Q: How can a small helical binder cover a sheet of aromatic and methionine side chains while accommodating the polar groups among them? The target is an (S)-ureidoglycine aminohydrolase cupin domain-containing protein from Gammaproteobacteria.

Target sequence: MTGQTFKVLPETCLQPVPSRLIPKSSFTSDRSNELTSSFFDAEDGSVNAGIWECPPCKMHIPSYPVNEMMTIIAGRLIITNSEGNQESFGPGEVLFVSKGSEMTWQITEHLRKYYMTAN

Starting minibinder, 71 residues: VSKEEMEEAMLFMMVLHARFYARARERNGGGSVMEMSPEQLAPVFKEVLAEVEAMSLAQLQRALDEYRRRQ

Structure prediction before any mutation:
């Protein structure tokens, strides 16, 4: 069984709109260049939600650890799946990444996103 | 995970996402969710998560279908 990447278009009633950005001081880094500002963490770690920010970079993810729904606030993310297919995501777009997916992320413009993760 | 498990996870997350943004927007008087701080979003997410976690697969599918019709 292989996880998959699915592009989920925003619902019209759920359109994120440009707004004042959350201050950088609200984020914490999980890696040298990435910042996270959590607004929900279940005690058993089963569900998490927040805002994630990362400057341009590349990363290879051999097996995505969780199911994750992302809403892009700013920037651009290119995902290449294990079959070599690429999909690009920019502001206002929503995507789902399934647990176990192998992929490469390329962030080409400073990325900011809402995330929701579930084990 | 099986294809069925993956599809169920995606359905759960889609409903959670849709209800969260709708609820957050309502809490912000119809204004942009992007204007809300993490402190404002946390209680909204907690409420919606509890609701969606209680839904059966059939209820989740109906919720998603209803959201799509109400756009």
């Amino acid at each position: 069984m292989t996880g998959q990447t699915f592009k989920v278009l925003p619902e019209t009633c759920l359109q994120p709109v440009p707004s004042r950005l959350i201050p950088k001081s609200s984020f914490t880094s999980d890696r040298s260049n990435e910042l996270t500002s959590s607004f929900f963490d279940a005690e058993d770690g089963s569900v998490n939600a927040g805002i994630w920010e990362c400057p341009p970079c590349k990363m290879h993810i051999p097996s995505y650890p969780v199911n994750e729904m992302m809403t892009i606030i700013a920037g651009r993310l290119i995902i290449t799946n294990s079959e070599g297919n690429q999909e690009s995501f920019g502001p206002g777009e929503v995507l789902f990444v399934s647990k176990g997916s192998e992929m490469t992320w390329q962030i080409t413009e400073h990325l900011r996103k809402y995330y929701m993760t579930a084990n | 995970v099986s294809k069925e498990e993956m599809e169920e996870a995606m359905l759960f997350m889609m409903v959670l996402h849709a209800r969260f943004y709708a609820r957050a927007r309502e809490r912000n008087g119809g204004g942009s969710v992007m204007e809300m701080s993490p402190e404002q979003l946390a209680p909204v997410f907690k409420e919606v998560l509890a609701e969606v976690e209680a839904m059966s697969l059939a209820q989740l599918q109906r919720a998603l279908d209803e959201y799509r019709r109400r756009q």

A: It has to match both shape and polarity, since burying a polar group without a partner costs energy. All structures and binding effects discussed here are computed, with nothing measured. Each mutant is compared with the parent, the best design up to that point.

Q: What do M6Y, A18L and L41Y do together?

A: The mutant is far inferior by the score. In the parent, Met6 rests on target Gln4 and Ser98, Leu41 meets target Phe39 and Tyr114, and Ala18 has no steady contact. The mutant cannot be placed reliably, so the cause stays open.

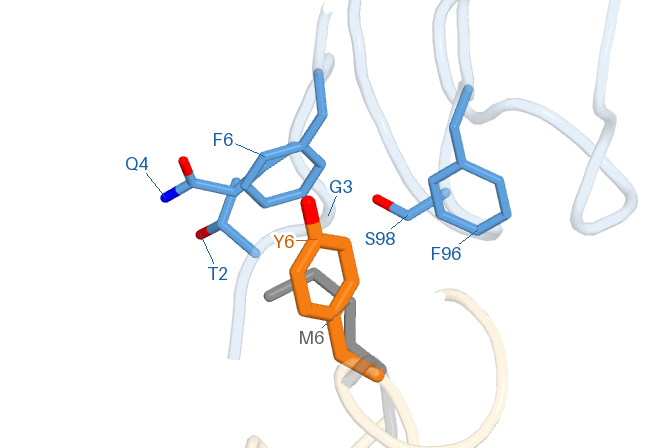
Binder M6Y, laid onto the parent's pose near target Gln4, Phe6, Phe96 and Ser98, with the old side chain gray, the new orange and target residues blue. The close-ups each come from a single predicted structure, whose polar contacts are dashed; the description keeps to bonds found in a majority of the models.

Q: What about K46L?

A: It is inferior by the score. Lys46, in the binder's second helix, lies against target Phe40. Leucine might seem a natural partner for that ring, but there is no dependable pose to explain the loss.

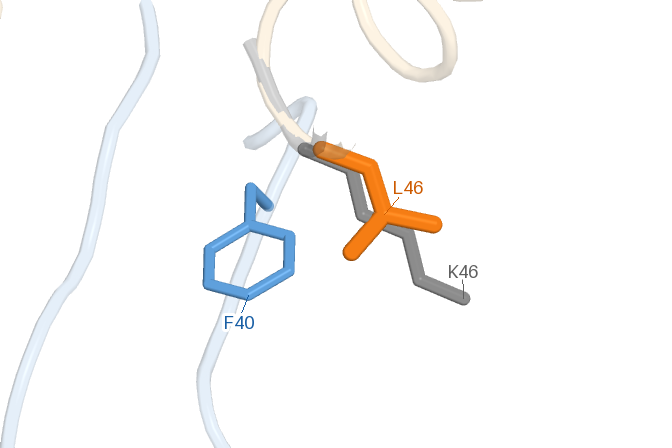
Binder K46L beside target Phe40.

Q: And V1I with A9H?

A: By the score, this pair is far inferior. Val1 only grazes target Met1 and Lys99, as Ala9 does target Asn67. Histidine may need more room than alanine leaves, but the placement is uncertain and neither mutation is isolated.

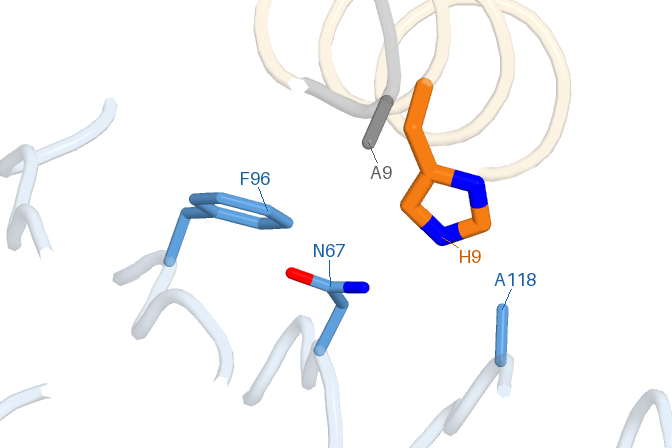
Binder A9H near target Asn67, Phe96 and Ala118.

Q: How do M6Q, P38N and A42L fare?

A: They come out inferior by the score. The parent sets Met6 against target Gln4 and Ser98, Pro38 against target Ile22, and Ala42 against target Phe39. The new contacts are unresolved, and no single mutation can be blamed.

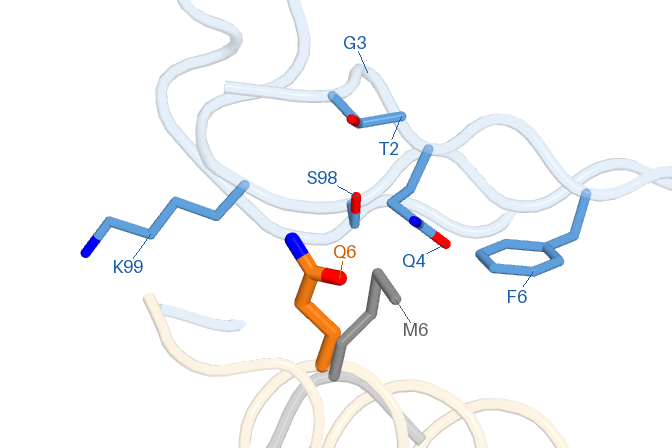
Binder M6Q near target Gln4, Phe6, Ser98 and Lys99.

Q: What does F20Y do?

A: It leaves the design far inferior by the score. Phe20, in the binder's first helix, sits against target Phe39 and Met116. No reliable pose emerges, but the added hydroxyl may face nonpolar surroundings with no hydrogen-bond partner.

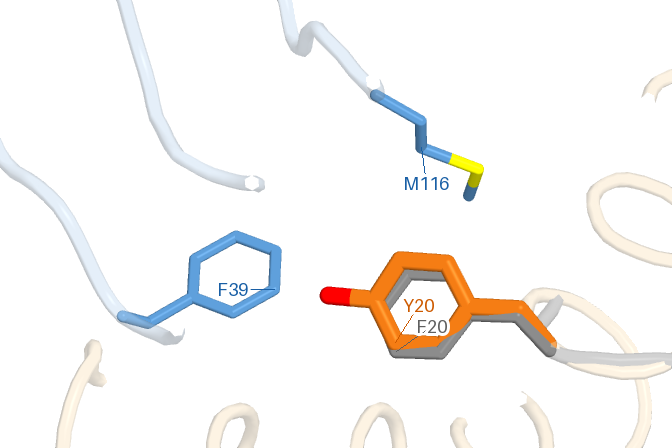
Binder F20Y, laid onto the parent's pose, with target Phe39 and Met116.

Q: And the same exchange in the second helix, F45Y?

A: This too is far inferior by the score. Binder Phe45 nestles among target Phe39, Phe40, Val47, Ala49 and Met116. That hydrophobic patch plausibly lacks room or a partner for a hydroxyl, though the tyrosine's position is uncertain.

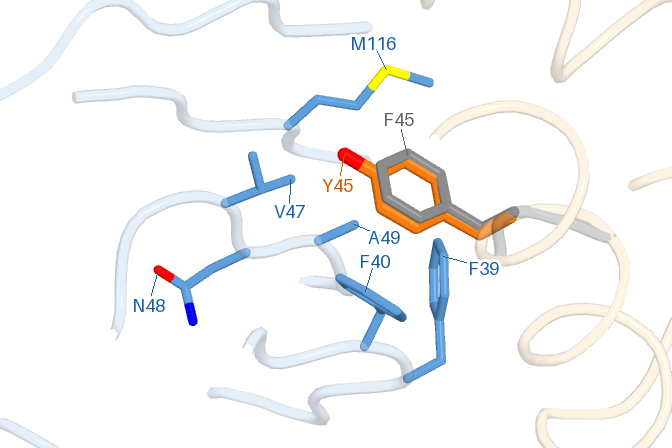
Binder F45Y, laid onto the parent's pose, among target Phe39, Phe40, Val47, Ala49 and Met116.

Q: What happens with Y21F?

A: The mutant is far superior by the score and becomes the parent. Tyr21, in the binder's first helix, touches target Leu14, Tyr114 and Met116 and hydrogen-bonds to target Thr71. Phenylalanine keeps the packing and gives up the bond. That bond probably does not repay the cost of stripping water from the hydroxyl.

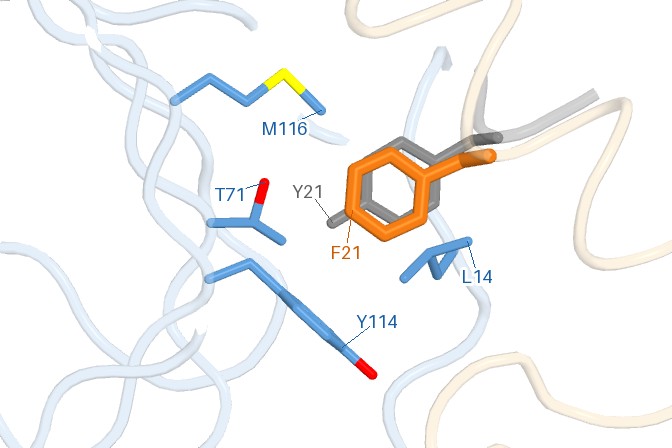
Binder Y21F with target Leu14, Thr71, Tyr114 and Met116.

Q: How about F45Y with L49K?

A: The score rates it far inferior. Binder Phe45 and Leu49 share target Phe40 and Val47, and the mutations bring a hydroxyl and a charge to that nonpolar surface. No trustworthy pose results. Since F45Y alone is already costly, lysine's share is unknown.

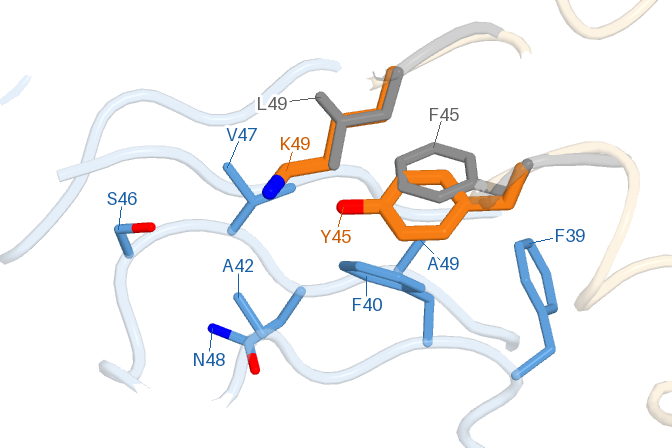
Binder F45Y and L49K, laid onto the parent's pose, near target Phe39, Phe40, Val47 and Ala49.

Q: What of V1Q and M10K?

A: They are superior by the score, and both carry forward. Where Val1 brushes target Lys99, Gln1 hydrogen-bonds to target Asn67. Lys10 keeps methionine's contact with target Phe96 but loses target Phe6. The binder also shifts: its Met6 trades target Phe6 for Phe96, and its Phe21 leaves target Leu14. The new bond may help, but this pair cannot establish that.

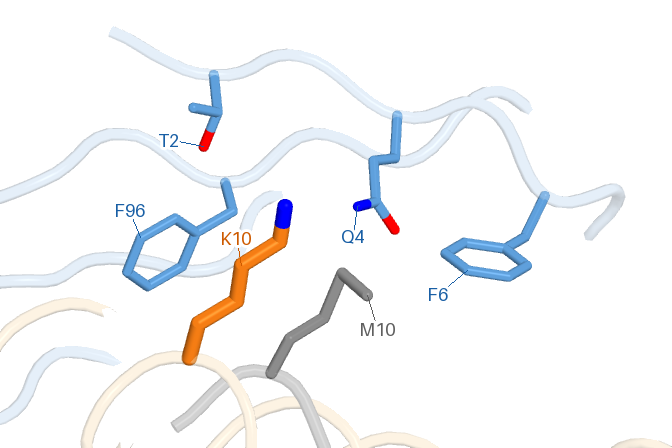
Binder M10K near target Thr2, Gln4, Phe6 and Phe96.

Q: And M13L, M34L and S42 in place of alanine, A42S?

A: This mutant is superior by the score and takes over as parent. Leu13 retains methionine's contacts with target Asn67, Glu68, Met69, Phe96, Met116 and Ala118, dropping Thr117. In the binder's loop, Leu34 keeps target Ile73 and Tyr114 but loses Thr12. Ser42 stays against target Phe39 and adds a hydrogen bond to its backbone. Binder Gln1 also gains target Lys99, and binder Phe12 gains target Ala118. The credit belongs to the set.

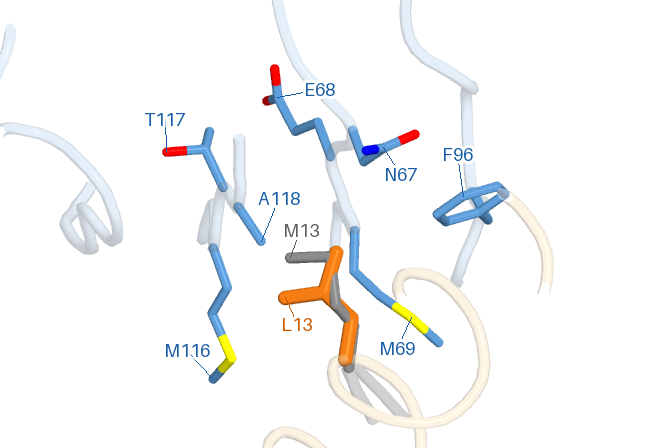
Binder M13L among target Asn67, Met69, Phe96, Met116 and Ala118.

Q: What does the reversion K10M do?

A: It is about level by the score, so Lys10 stays. Either side chain lies on target Phe96, suggesting that lysine's hydrocarbon stem serves as well as methionine. This points to V1Q as the likelier source of the earlier pair's gain.

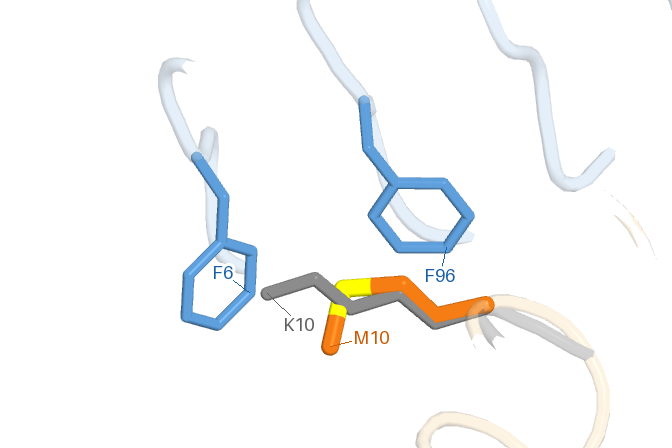
Binder K10M near target Phe6 and Phe96, with the parent laid onto the new pose.

Q: And P38L?

A: The score is essentially unchanged, and the parent stands. Pro38, early in the binder's second helix, skims target Cys13, Ser37, Ser38 and Phe39. Leucine settles more firmly against target Ser37 and Phe39, with no evident benefit.

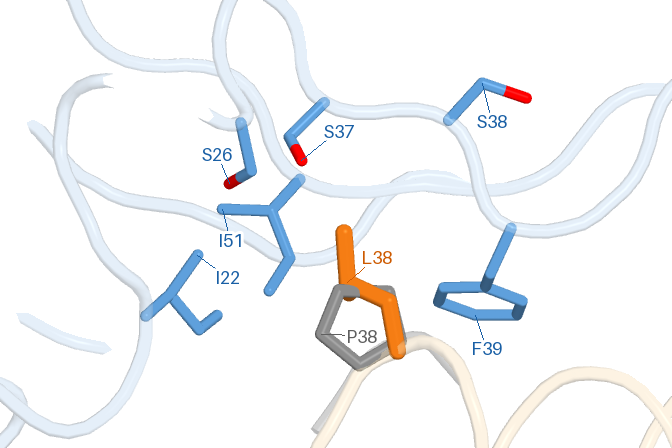
Binder P38L near target Ser37, Ser38 and Phe39, with the parent laid onto the new pose.

Q: How does Q1L compare?

A: It is inferior by the score. Leucine at the binder's tip still reaches target Lys99, but its side chain cannot hydrogen-bond to target Asn67. This supports a useful role for the glutamine amide.

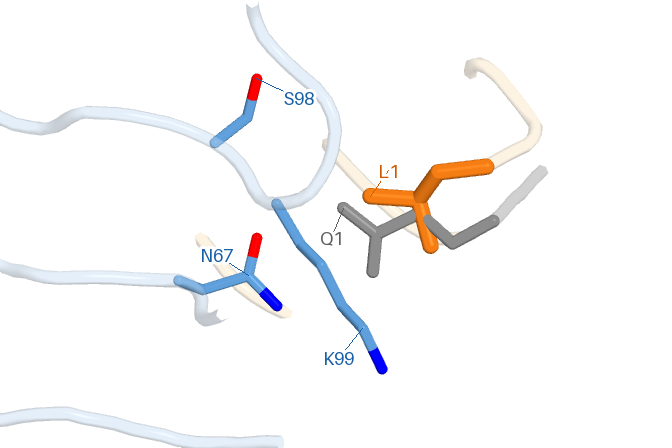
Binder Q1L with target Asn67, Ser98 and Lys99.

Q: What about L13F with L49W?

A: Together they are inferior by the score. Phe13 keeps most of leucine's neighbors, exchanging target Glu68 for Thr117, and Trp49 stays on target Phe40 and Val47. However, binder Gln1 loses target Lys99, and binder Phe12 loses target Ala118. Either larger ring could be disturbing the fit.

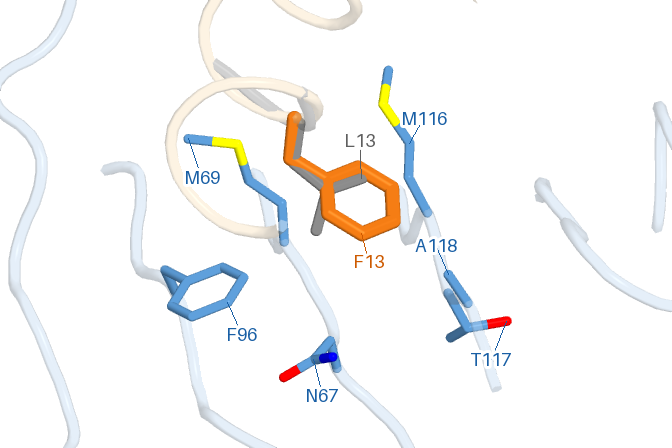
Binder L13F among target Met69, Phe96, Met116 and Thr117, with the parent laid onto the new pose.

Q: And M6I, F20G and L41R?

A: By the score, the mutant is far inferior. Ile6 retains target Phe96 and Ser98, and Arg41 retains target Phe39, but Gly20 loses the ring's hold on target Phe39 and Met116. The binder moves, separating its Gln1 from target Lys99 and its His17 from target Val94, and breaking its Val33 backbone hydrogen bond to target Tyr114. The missing ring is a likely contributor, though not isolated.

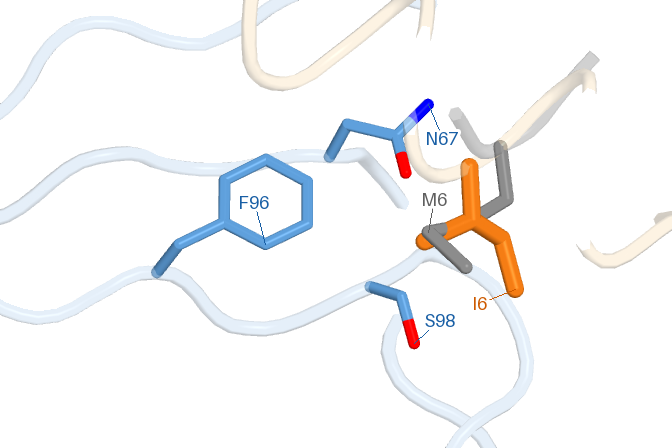
Binder M6I near target Asn67, Phe96 and Ser98.

Q: What do L34E and S42A do?

A: They roughly tie with the parent by the score and are not kept. Glu34 holds target Ile73 but loses Tyr114, while Ala42 touches target Phe39 without the backbone bond. Unless the effects cancel, neither lost contact matters much, which hints that M13L drives the earlier triple's gain.

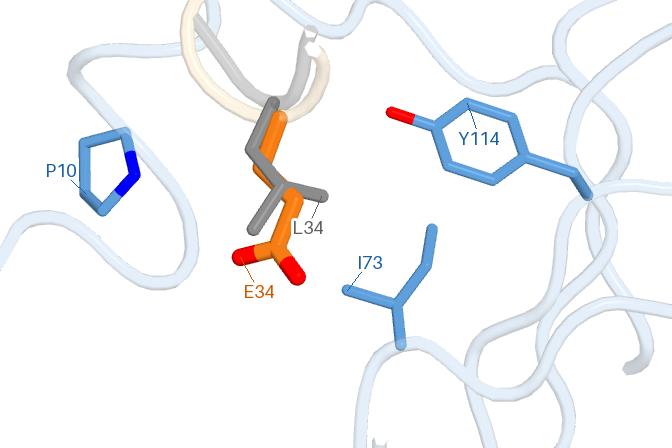
Binder L34E near target Pro10, Ile73 and Tyr114.

Q: How do M36A and F45M fare?

A: The pair is inferior by the score. Loop residue Met36 has no stable contact, and Ala36 merely brushes target Leu21. Met45 keeps target Phe39, Phe40 and Met116 but misses Val47 and Ala49. Target Phe39 also gains binder Pro38 and loses binder Ser42. Methionine probably fills the patch less fully than the ring, although M36A may contribute.

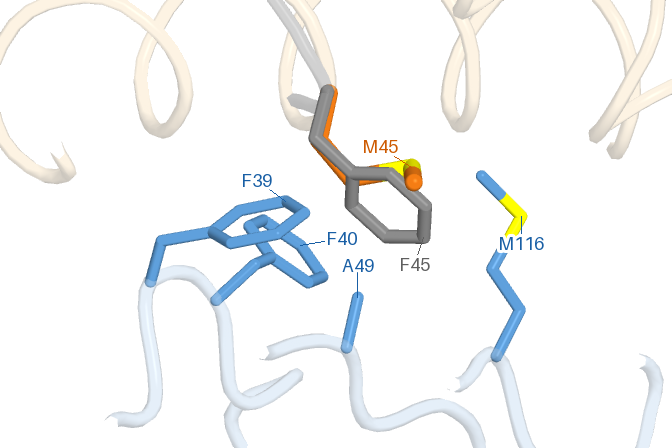
Binder F45M with target Phe39, Phe40, Ala49 and Met116, the parent laid onto the new pose.

Q: Which design is best overall?

A: The one carrying V1Q, M10K, M13L, Y21F, M34L and A42S. It is far superior to the start by the score, and its interface is predicted with confidence.

Its sequence: QSKEEMEEAKLFLMVLHARFFARARERNGGGSVLEMSPEQLSPVFKEVLAEVEAMSLAQLQRALDEYRRRQ

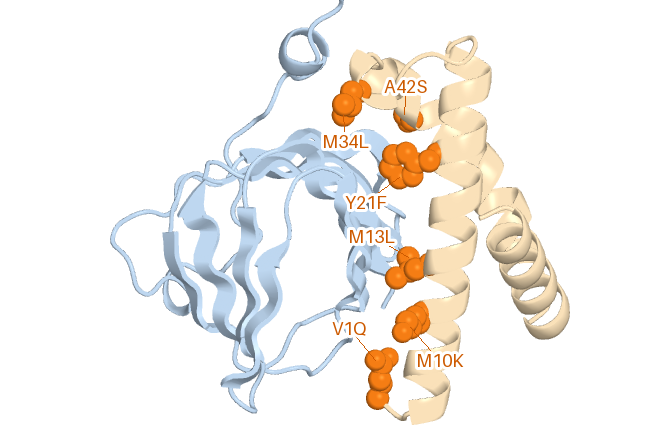
The final complex, with the target pale blue, the binder pale orange and side chains that differ from the start as orange spheres.

Q: What does this target want from a binder?

A: The predictions favor a hydrophobic core around target Met116, with phenylalanine at binder positions 20, 21 and 45 also covering target Phe39, Phe40 and Tyr114. Medium-sized nonpolar side chains flank it, binder Leu13 by target Met69 and Phe96, and binder Leu49 by target Phe40 and Val47. At the edges, the predictions prefer binder Gln1, bonded to target Asn67, and binder Lys46 over leucine at either site. Binder positions 10, 34, 38 and 42 appear more tolerant.

For predicted binding, the clearest thing to avoid is a hydroxyl on the core rings, even one that finds a hydrogen bond. Combined mutants also caution against replacing binder Phe20 or Phe45 with smaller residues, or enlarging binder Leu13 and Leu49 together.